Interviewer: A lysine sits at the end of a helix on the target, the sulfurtransferase complex subunit TusB from a Candidatus Bathyarchaeota archaeon, and a nanobody is modelled against it.

The target reads: MNILGGVFLTDLLYFVTEKDPACITLASAHKNVDVGICLLQDAVYLGVQRQKDGAFNAAVKSGIPIYAAKRDVNLRGLEKLINSEIKLLDYSEIIDLVIKYNRVINM

The starting nanobody reads: QVQLVESGGGLVQVGGSLRLSCVVSGSFSDRFVFGWYRQAPGKRREMVADIFGSGFTDYAGSVKGRFTISRDNAKKTSYLQMNNVKPEDTGVYYCRLASDGRYWGQGTQVTVSS

The predicted pose of the binder on its target:
Amino acid sequence: MNILGGVFLTDLLYFVTEKDPACITLASAHKNVDVGICLLQDAVYLGVQRQKDGAFNAAVKSGIPIYAAKRDVNLRGLEKLINSEIKLLDYSEIIDLVIKYNRVINM
Amino acid sequence: QVQLVESGGGLVQVGGSLRLSCVVSGSFSDRFVFGWYRQAPGKRREMVADIFGSGFTDYAGSVKGRFTISRDNAKKTSYLQMNNVKPEDTGVYYCRLASDGRYWGQGTQVTVSS
Repeated sequence: MNILGGVFLTDLLYFVTEKDPACITLASAHKNVDVGICLLQDAVYLGVQRQKDGAFNAAVKSGIPIYAAKRDVNLRGLEKLINSEIKLLDYSEIIDLVIKYNRVINM
Repeated sequence: QVQLVESGGGLVQVGGSLRLSCVVSGSFSDRFVFGWYRQAPGKRREMVADIFGSGFTDYAGSVKGRFTISRDNAKKTSYLQMNNVKPEDTGVYYCRLASDGRYWGQGTQVTVSS
């Protein structure tokens, strides 16, 4: 465990597969944890947001990186609708996220 | 065992440039992920940039277009090129290597003066 400045840093990656905004809220609720969110399958629809007060926008404002599987976005025709803050990744790049974060939770 | 040593920090004027280096000693793979993080006094450590084994890079919004992360796997080194620096870039910059574990350097101070 690495302690710098009195803060414990733990890396946690959420793979989200459901179109439920509560999944974003849960992932965003962690304290003293570096969280990333990767949208897969139908969860990519969560990245099509126009509401300023949604759970997605709150996560972005708090600095949580949000990624999405490029293939899943493309298969659903969402390329031009996806929020520009989302990083679109191919599956080899998604594997790199697993290396970065060390711990993965599927939702 | 893996050790990381940052260098290149120092005093830089607003709008100036600085290049940080992080050299890894010990076990290394081109699949490992380099990260640069920073911490200002009284604030939590925040991600600045990552460079993945695939070459994919990711940046904090506050540094996009100004900072560039790179790596030289033959030298086991990551670089952070900091351009057009701002006062809010002041802090201790830490190199991080993610692999089978998480390894951090000692940090190098960057101070942006007006």

What surrounds that lysine?

Designer: It is K100, numbering sequentially along each chain without an antibody scheme. Its helix also presents E93, D96, L97 and I99, with the target's strand residues Y67, K87 and L89 nearby. All structures and binding effects here are computer predictions, not laboratory measurements.

Interviewer: With that nanobody as the baseline, what about F56→D and R96→S together?

Designer: F56, in CDR2, rests against the target's K87, L89 and E93, while R96, in CDR3, forms a salt bridge with the target's D11. The design ranks far worse, with no reliable pose. Losing an aromatic surface or a charge pair could each explain that.

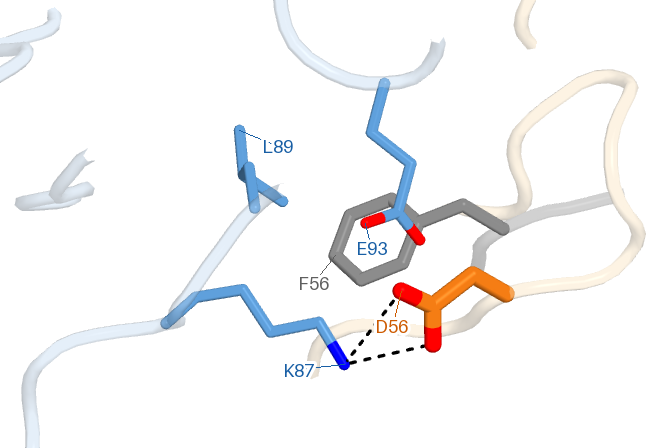
F56→D beside the target's K87, L89 and E93, with the old side chain gray, the new one orange and target residues blue. Each close-up shows one of several predicted models, with close polar atoms joined by dashes; the text counts only contacts that most of the models share.

Interviewer: And F52→W?

Designer: F52, in CDR2, lies on the target's D96, L97 and K100. The design scores about level with the baseline. Tryptophan also reaches the target's Y67, L89 and E93, but the binder's D58 loses its hydrogen bond to Y67, so gains and losses may cancel. The baseline stays.

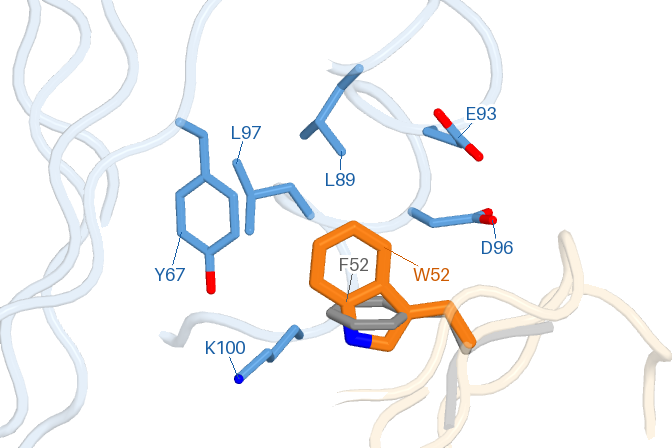
F52→W among the target's Y67, L89, E93, D96, L97 and K100.

Interviewer: What happens with F52→I and D58→G?

Designer: F52 covers the helix, and D58, also in CDR2, bonds to the target's Y67 and pairs with its K87. The calculation strongly disfavors this design and cannot place it confidently. Glycine offers neither polar contact and isoleucine may fit poorly, but their shares are unknown.

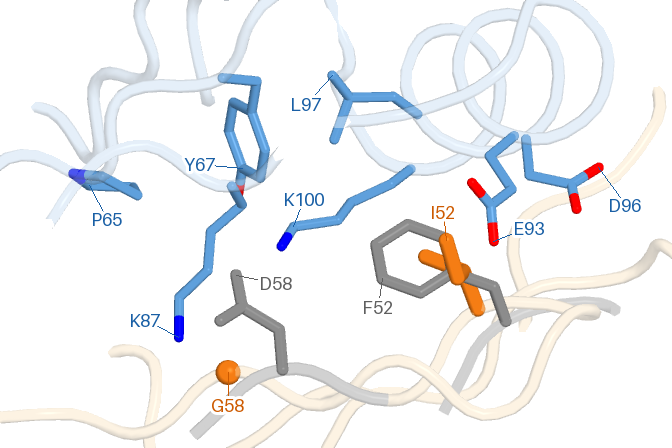
F52→I and D58→G near the target's Y67, K87, D96, L97 and K100.

Interviewer: How about Y59→I with R96→G?

Designer: Y59, in CDR2, has no lasting target contact, whereas R96 pairs with the target's D11. This scores far below the baseline, and the pose is uncertain. The missing arginine is the likelier cause, though Y59 could support the fold.

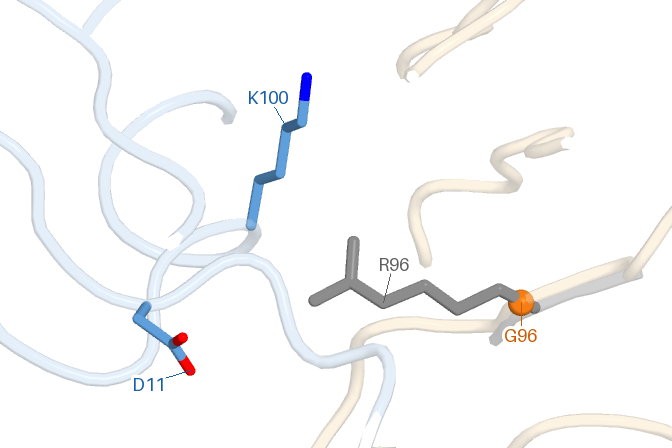
R96→G near the target's D11 and K100.

Interviewer: Suppose R31→K comes with R96→Y.

Designer: R31, in CDR1, only grazes the target's I99, and R96 holds the bridge to D11. A weaker binder is expected. The new lysine still grazes I99, and tyrosine just brushes the target's K100. The lost charge pair seems the likelier cost.

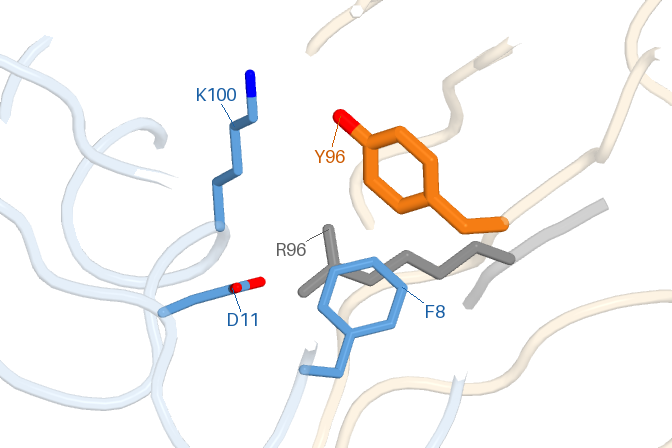
R96→Y near the target's F8, D11 and K100.

Interviewer: What does D50→L do?

Designer: D50, in CDR2, forms a salt bridge with the target's K100. The modelled interface deteriorates sharply, and no dependable pose emerges. Leucine is similar in size but uncharged, so it probably leaves the lysine without a partner.

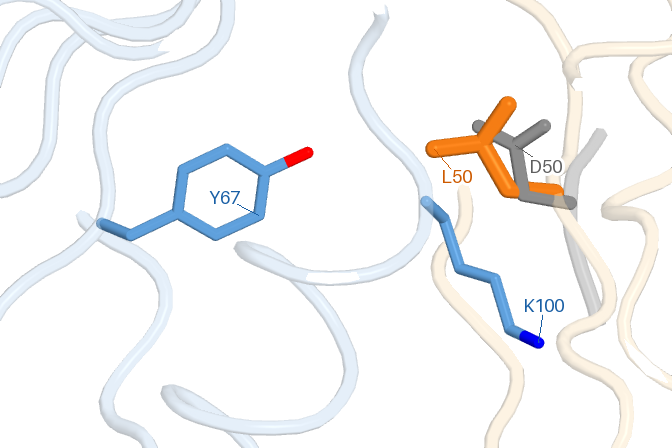
D50→L beside the target's Y67 and K100.

Interviewer: And F52→L?

Designer: The ring being replaced touches the target's D96, L97 and K100. The ranking hardly moves, and the baseline stays. Leucine keeps D96 and K100 in a shifted pose. The binder's R31 gains a salt bridge to D96, perhaps offsetting polar contacts lost by its S54 and R102.

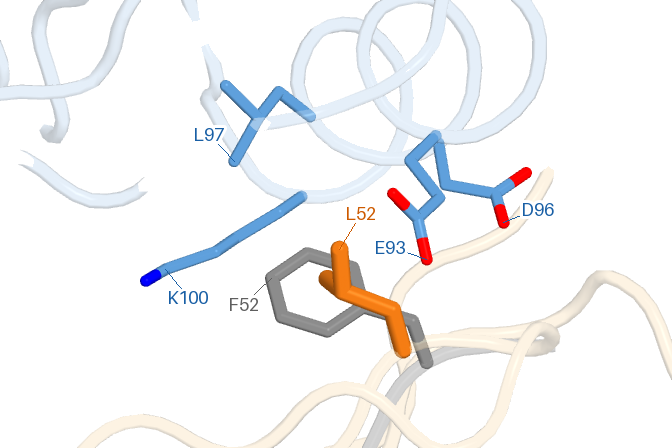
F52→L against the target's E93, D96, L97 and K100.

Interviewer: What if F52→L is paired with A98→G?

Designer: Both F52 and A98, a CDR3 residue, lean on the target's K100. The design ranks worse. The pose moves, leucine retains only the target's D96, and glycine scarcely reaches its I99. Since leucine alone is tolerated, losing the methyl group or loosening the loop probably tips the balance.

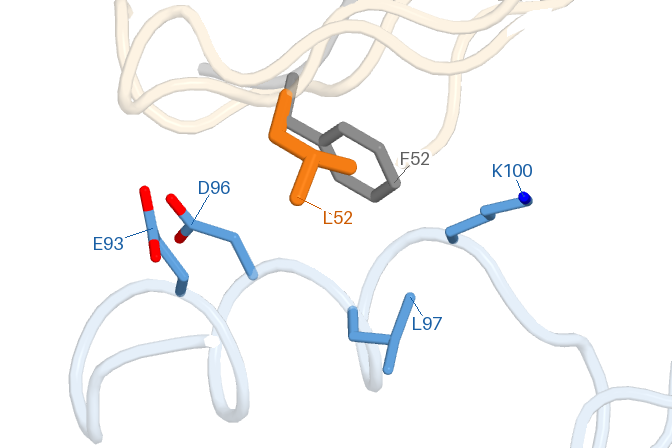
F52→L near the target's E93, D96, L97 and K100.

Interviewer: What about G53→S?

Designer: G53, in CDR2, makes only glancing contact with the target's D96. The calculation favors this change, and it becomes the baseline. Serine's backbone hydrogen-bonds to D96, while the neighboring S54 loses its own backbone bond there. The binder's R31 now bonds to the target's S92 and lies against I95, though V33 and F52 come off K100. Serine may restrict the loop to a shape that seats both CDRs better.

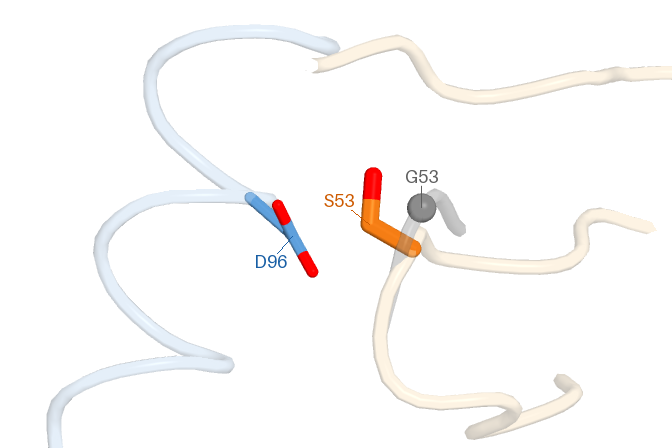
G53→S next to the target's D96.

Interviewer: From that baseline, how does F52→N fare?

Designer: F52 now sits on the target's E93, D96 and L97. The design is expected to be a much weaker binder, and has no trustworthy pose. A small polar amide is probably poor cover for L97 and the hydrocarbon parts of its neighbors.

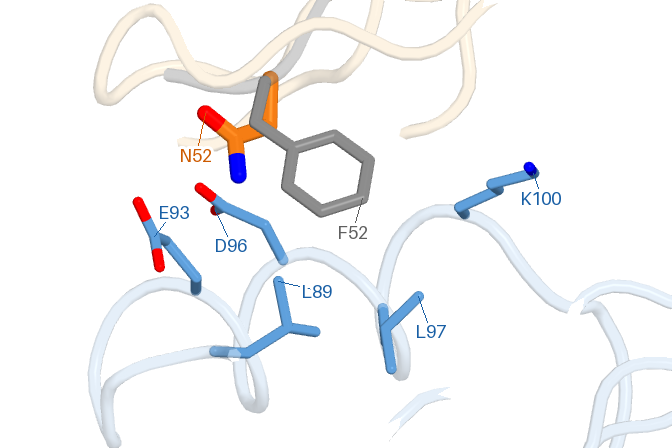
F52→N, laid onto the earlier design's pose, near the target's L89, E93, D96, L97 and K100.

Interviewer: And F32→Y?

Designer: F32, in CDR1, makes no consistent contact with the target. The design ranks about the same and is not kept. Tyrosine finds no partner either, which may be why its hydroxyl matters little. The binder's R102 trades its salt bridge with the target's D11 for a hydrogen bond to N102.

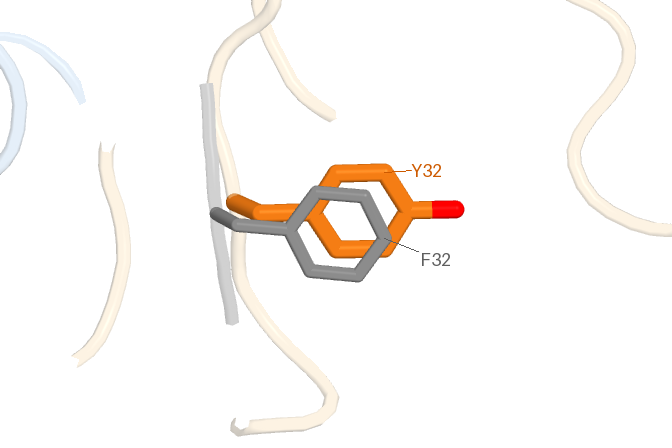
F32→Y, with no target residue close enough to be drawn.

Interviewer: What comes of A98→S?

Designer: In this baseline, A98 touches the target's I99. The calculation shows no real preference, so alanine stays. Serine contacts I99 and K100 and bonds to the backbone of K100. That bond may only repay the cost of taking the hydroxyl out of water.

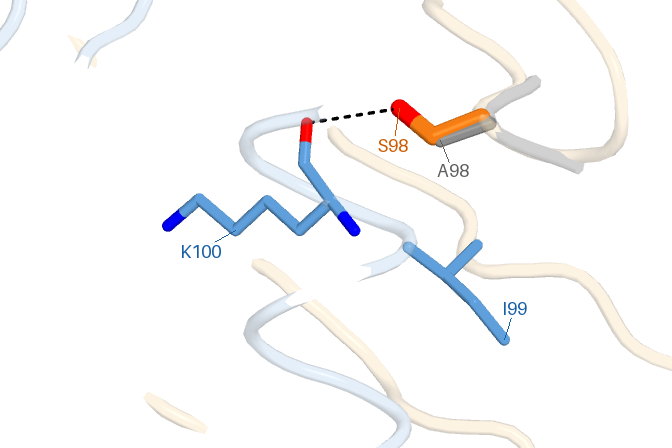
A98→S beside the target's I99 and K100.

Interviewer: Take F52→L with R96→T.

Designer: F52 spans the target's E93, D96 and L97, and R96 pairs with its D11. The modelled interface deteriorates. Leucine touches only D96, and threonine has no stable contact. Leucine is tolerated on the earlier baseline, which points toward the lost arginine without proving it.

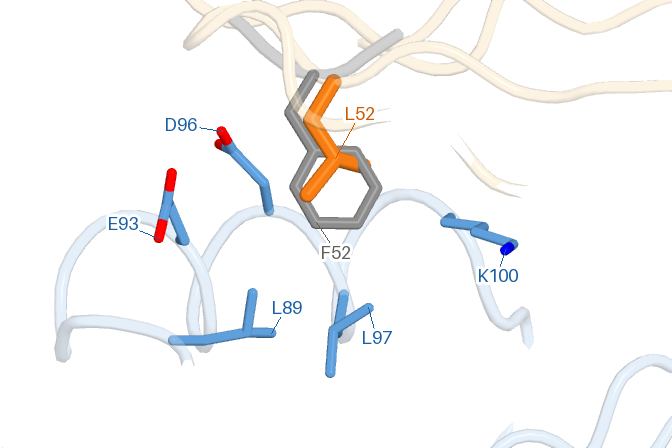
F52→L near the target's L89, E93, D96, L97 and K100.

Interviewer: How about F32→Y with D58→E?

Designer: F32 has no regular partner, while D58 engages the target's Y67 and K87. This scores above the baseline and replaces it, with both changes carried forward. Glutamate, one carbon longer, keeps both partners and adds a salt bridge to the target's K100. The binder's Y37 gains contact with the target's L9, and F52 with L89. Its R96 now bonds to the target's T10, and neither R96 nor R102 pairs with D11. As F32→Y alone is neutral, glutamate's reach probably explains the gain.

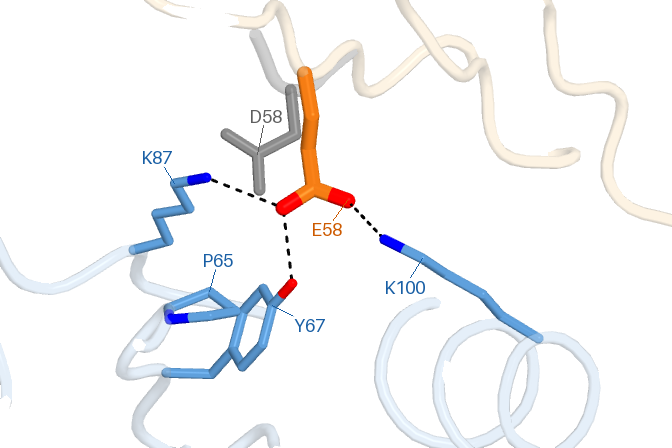
D58→E among the target's Y67, K87 and K100.

Interviewer: And V33→I on that baseline?

Designer: V33, in CDR1, rests on the target's D96. The change is disfavored by the calculation. Isoleucine adds the target's I99 and K100, but the binder's Y37 and W104 lose L9, and F52 loses L89. The extra bulk may prop the surfaces apart.

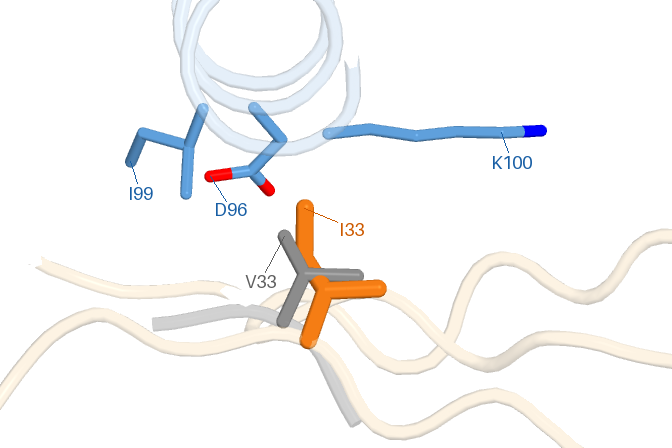
V33→I against the target's D96, I99 and K100.

Interviewer: What of D50→N with S99→D?

Designer: D50 pairs with the target's K100, and S99, in CDR3, just skims its I99. The design ranks worse. Asparagine still touches K100 but cannot form the salt bridge, while the new aspartate remains at the margin. The binder's S54 also loses the target's E93. The missing charge is the likelier cause.

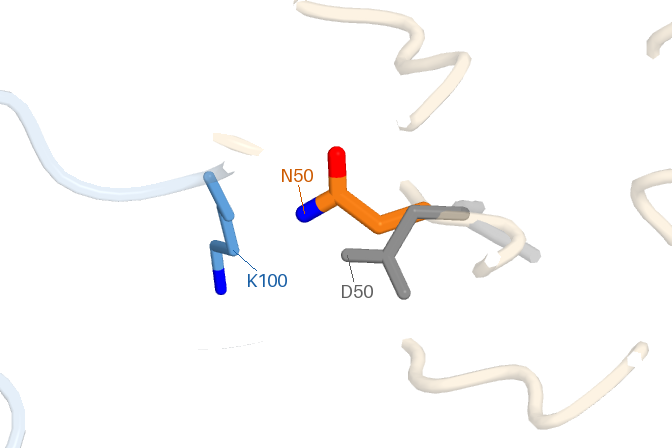
D50→N beside the target's K100.

Interviewer: And D50→N with S53→V?

Designer: D50 has that salt bridge, and the backbone of S53 bonds to the target's D96. The prediction is for a weaker binder. Asparagine and valine touch K100 and D96 respectively, but both polar links disappear. Either loss could matter, though the first fits the other changes at position 50.

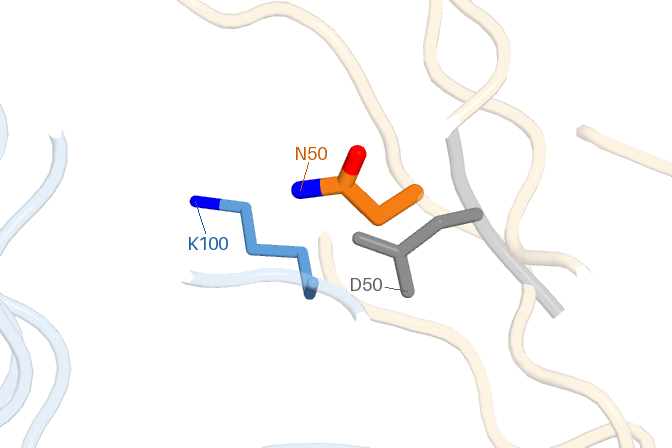
D50→N next to the target's K100.

Interviewer: What happens with V33→A and R96→Y?

Designer: V33 touches the target's D96, and R96 hydrogen-bonds to its T10 and the backbone of K100. The design scores far below the baseline. The pose shifts, alanine loses contact, and tyrosine hardly reaches K100. Lost packing and lost hydrogen bonds may both contribute.

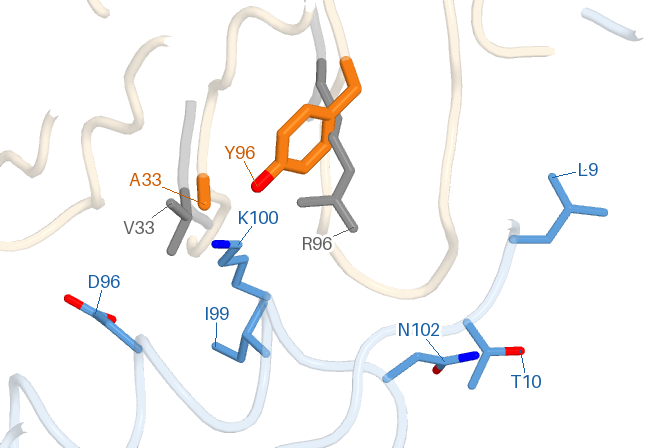
R96→Y and V33→A near the target's L9, T10, D96, I99 and K100.

Interviewer: Which design is best overall?

Designer: The one carrying F32→Y, G53→S and D58→E. It ranks far better than the start, with moderate confidence in its predicted interface.

Its sequence is: QVQLVESGGGLVQVGGSLRLSCVVSGSFSDRYVFGWYRQAPGKRREMVADIFSSGFTEYAGSVKGRFTISRDNAKKTSYLQMNNVKPEDTGVYYCRLASDGRYWGQGTQVTVSS

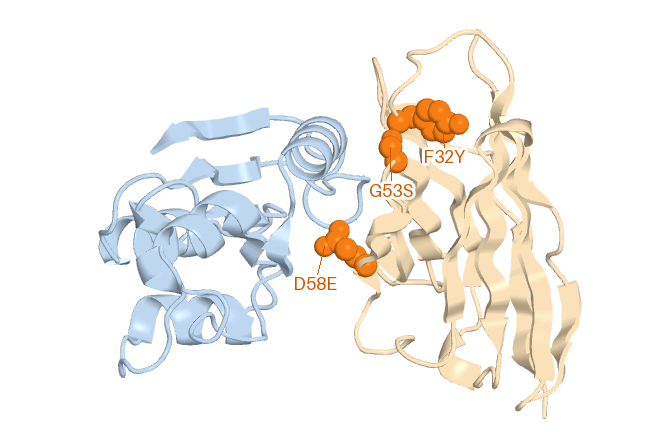
The whole final complex, with the target pale blue, the binder pale orange and side chains that differ from the start as orange spheres.

Interviewer: So what does this target want from a binder?

Designer: The predictions favor two acids around the target's K100: aspartate at binder position 50, and glutamate at 58, which also reaches the target's K87 and Y67. They favor serine at 53, with its backbone bonded to the target's D96. Position 52 suits a sizeable hydrophobic side chain over the helix, with phenylalanine, tryptophan and leucine ranking alike. The binder's F56 covers the target's L89, and its framework meets L9.

Arginines at binder positions 31, 96 and 102 supply hydrogen bonds along the helix and adjacent loops. Every design that replaces R96 ranks worse, although each carries a second change. The predictions favor keeping valine at 33 and alanine or serine at 98, and avoiding a neutral residue at 50, a small polar one at 52, or extra bulk at 33 that adds local contacts at the expense of those farther away.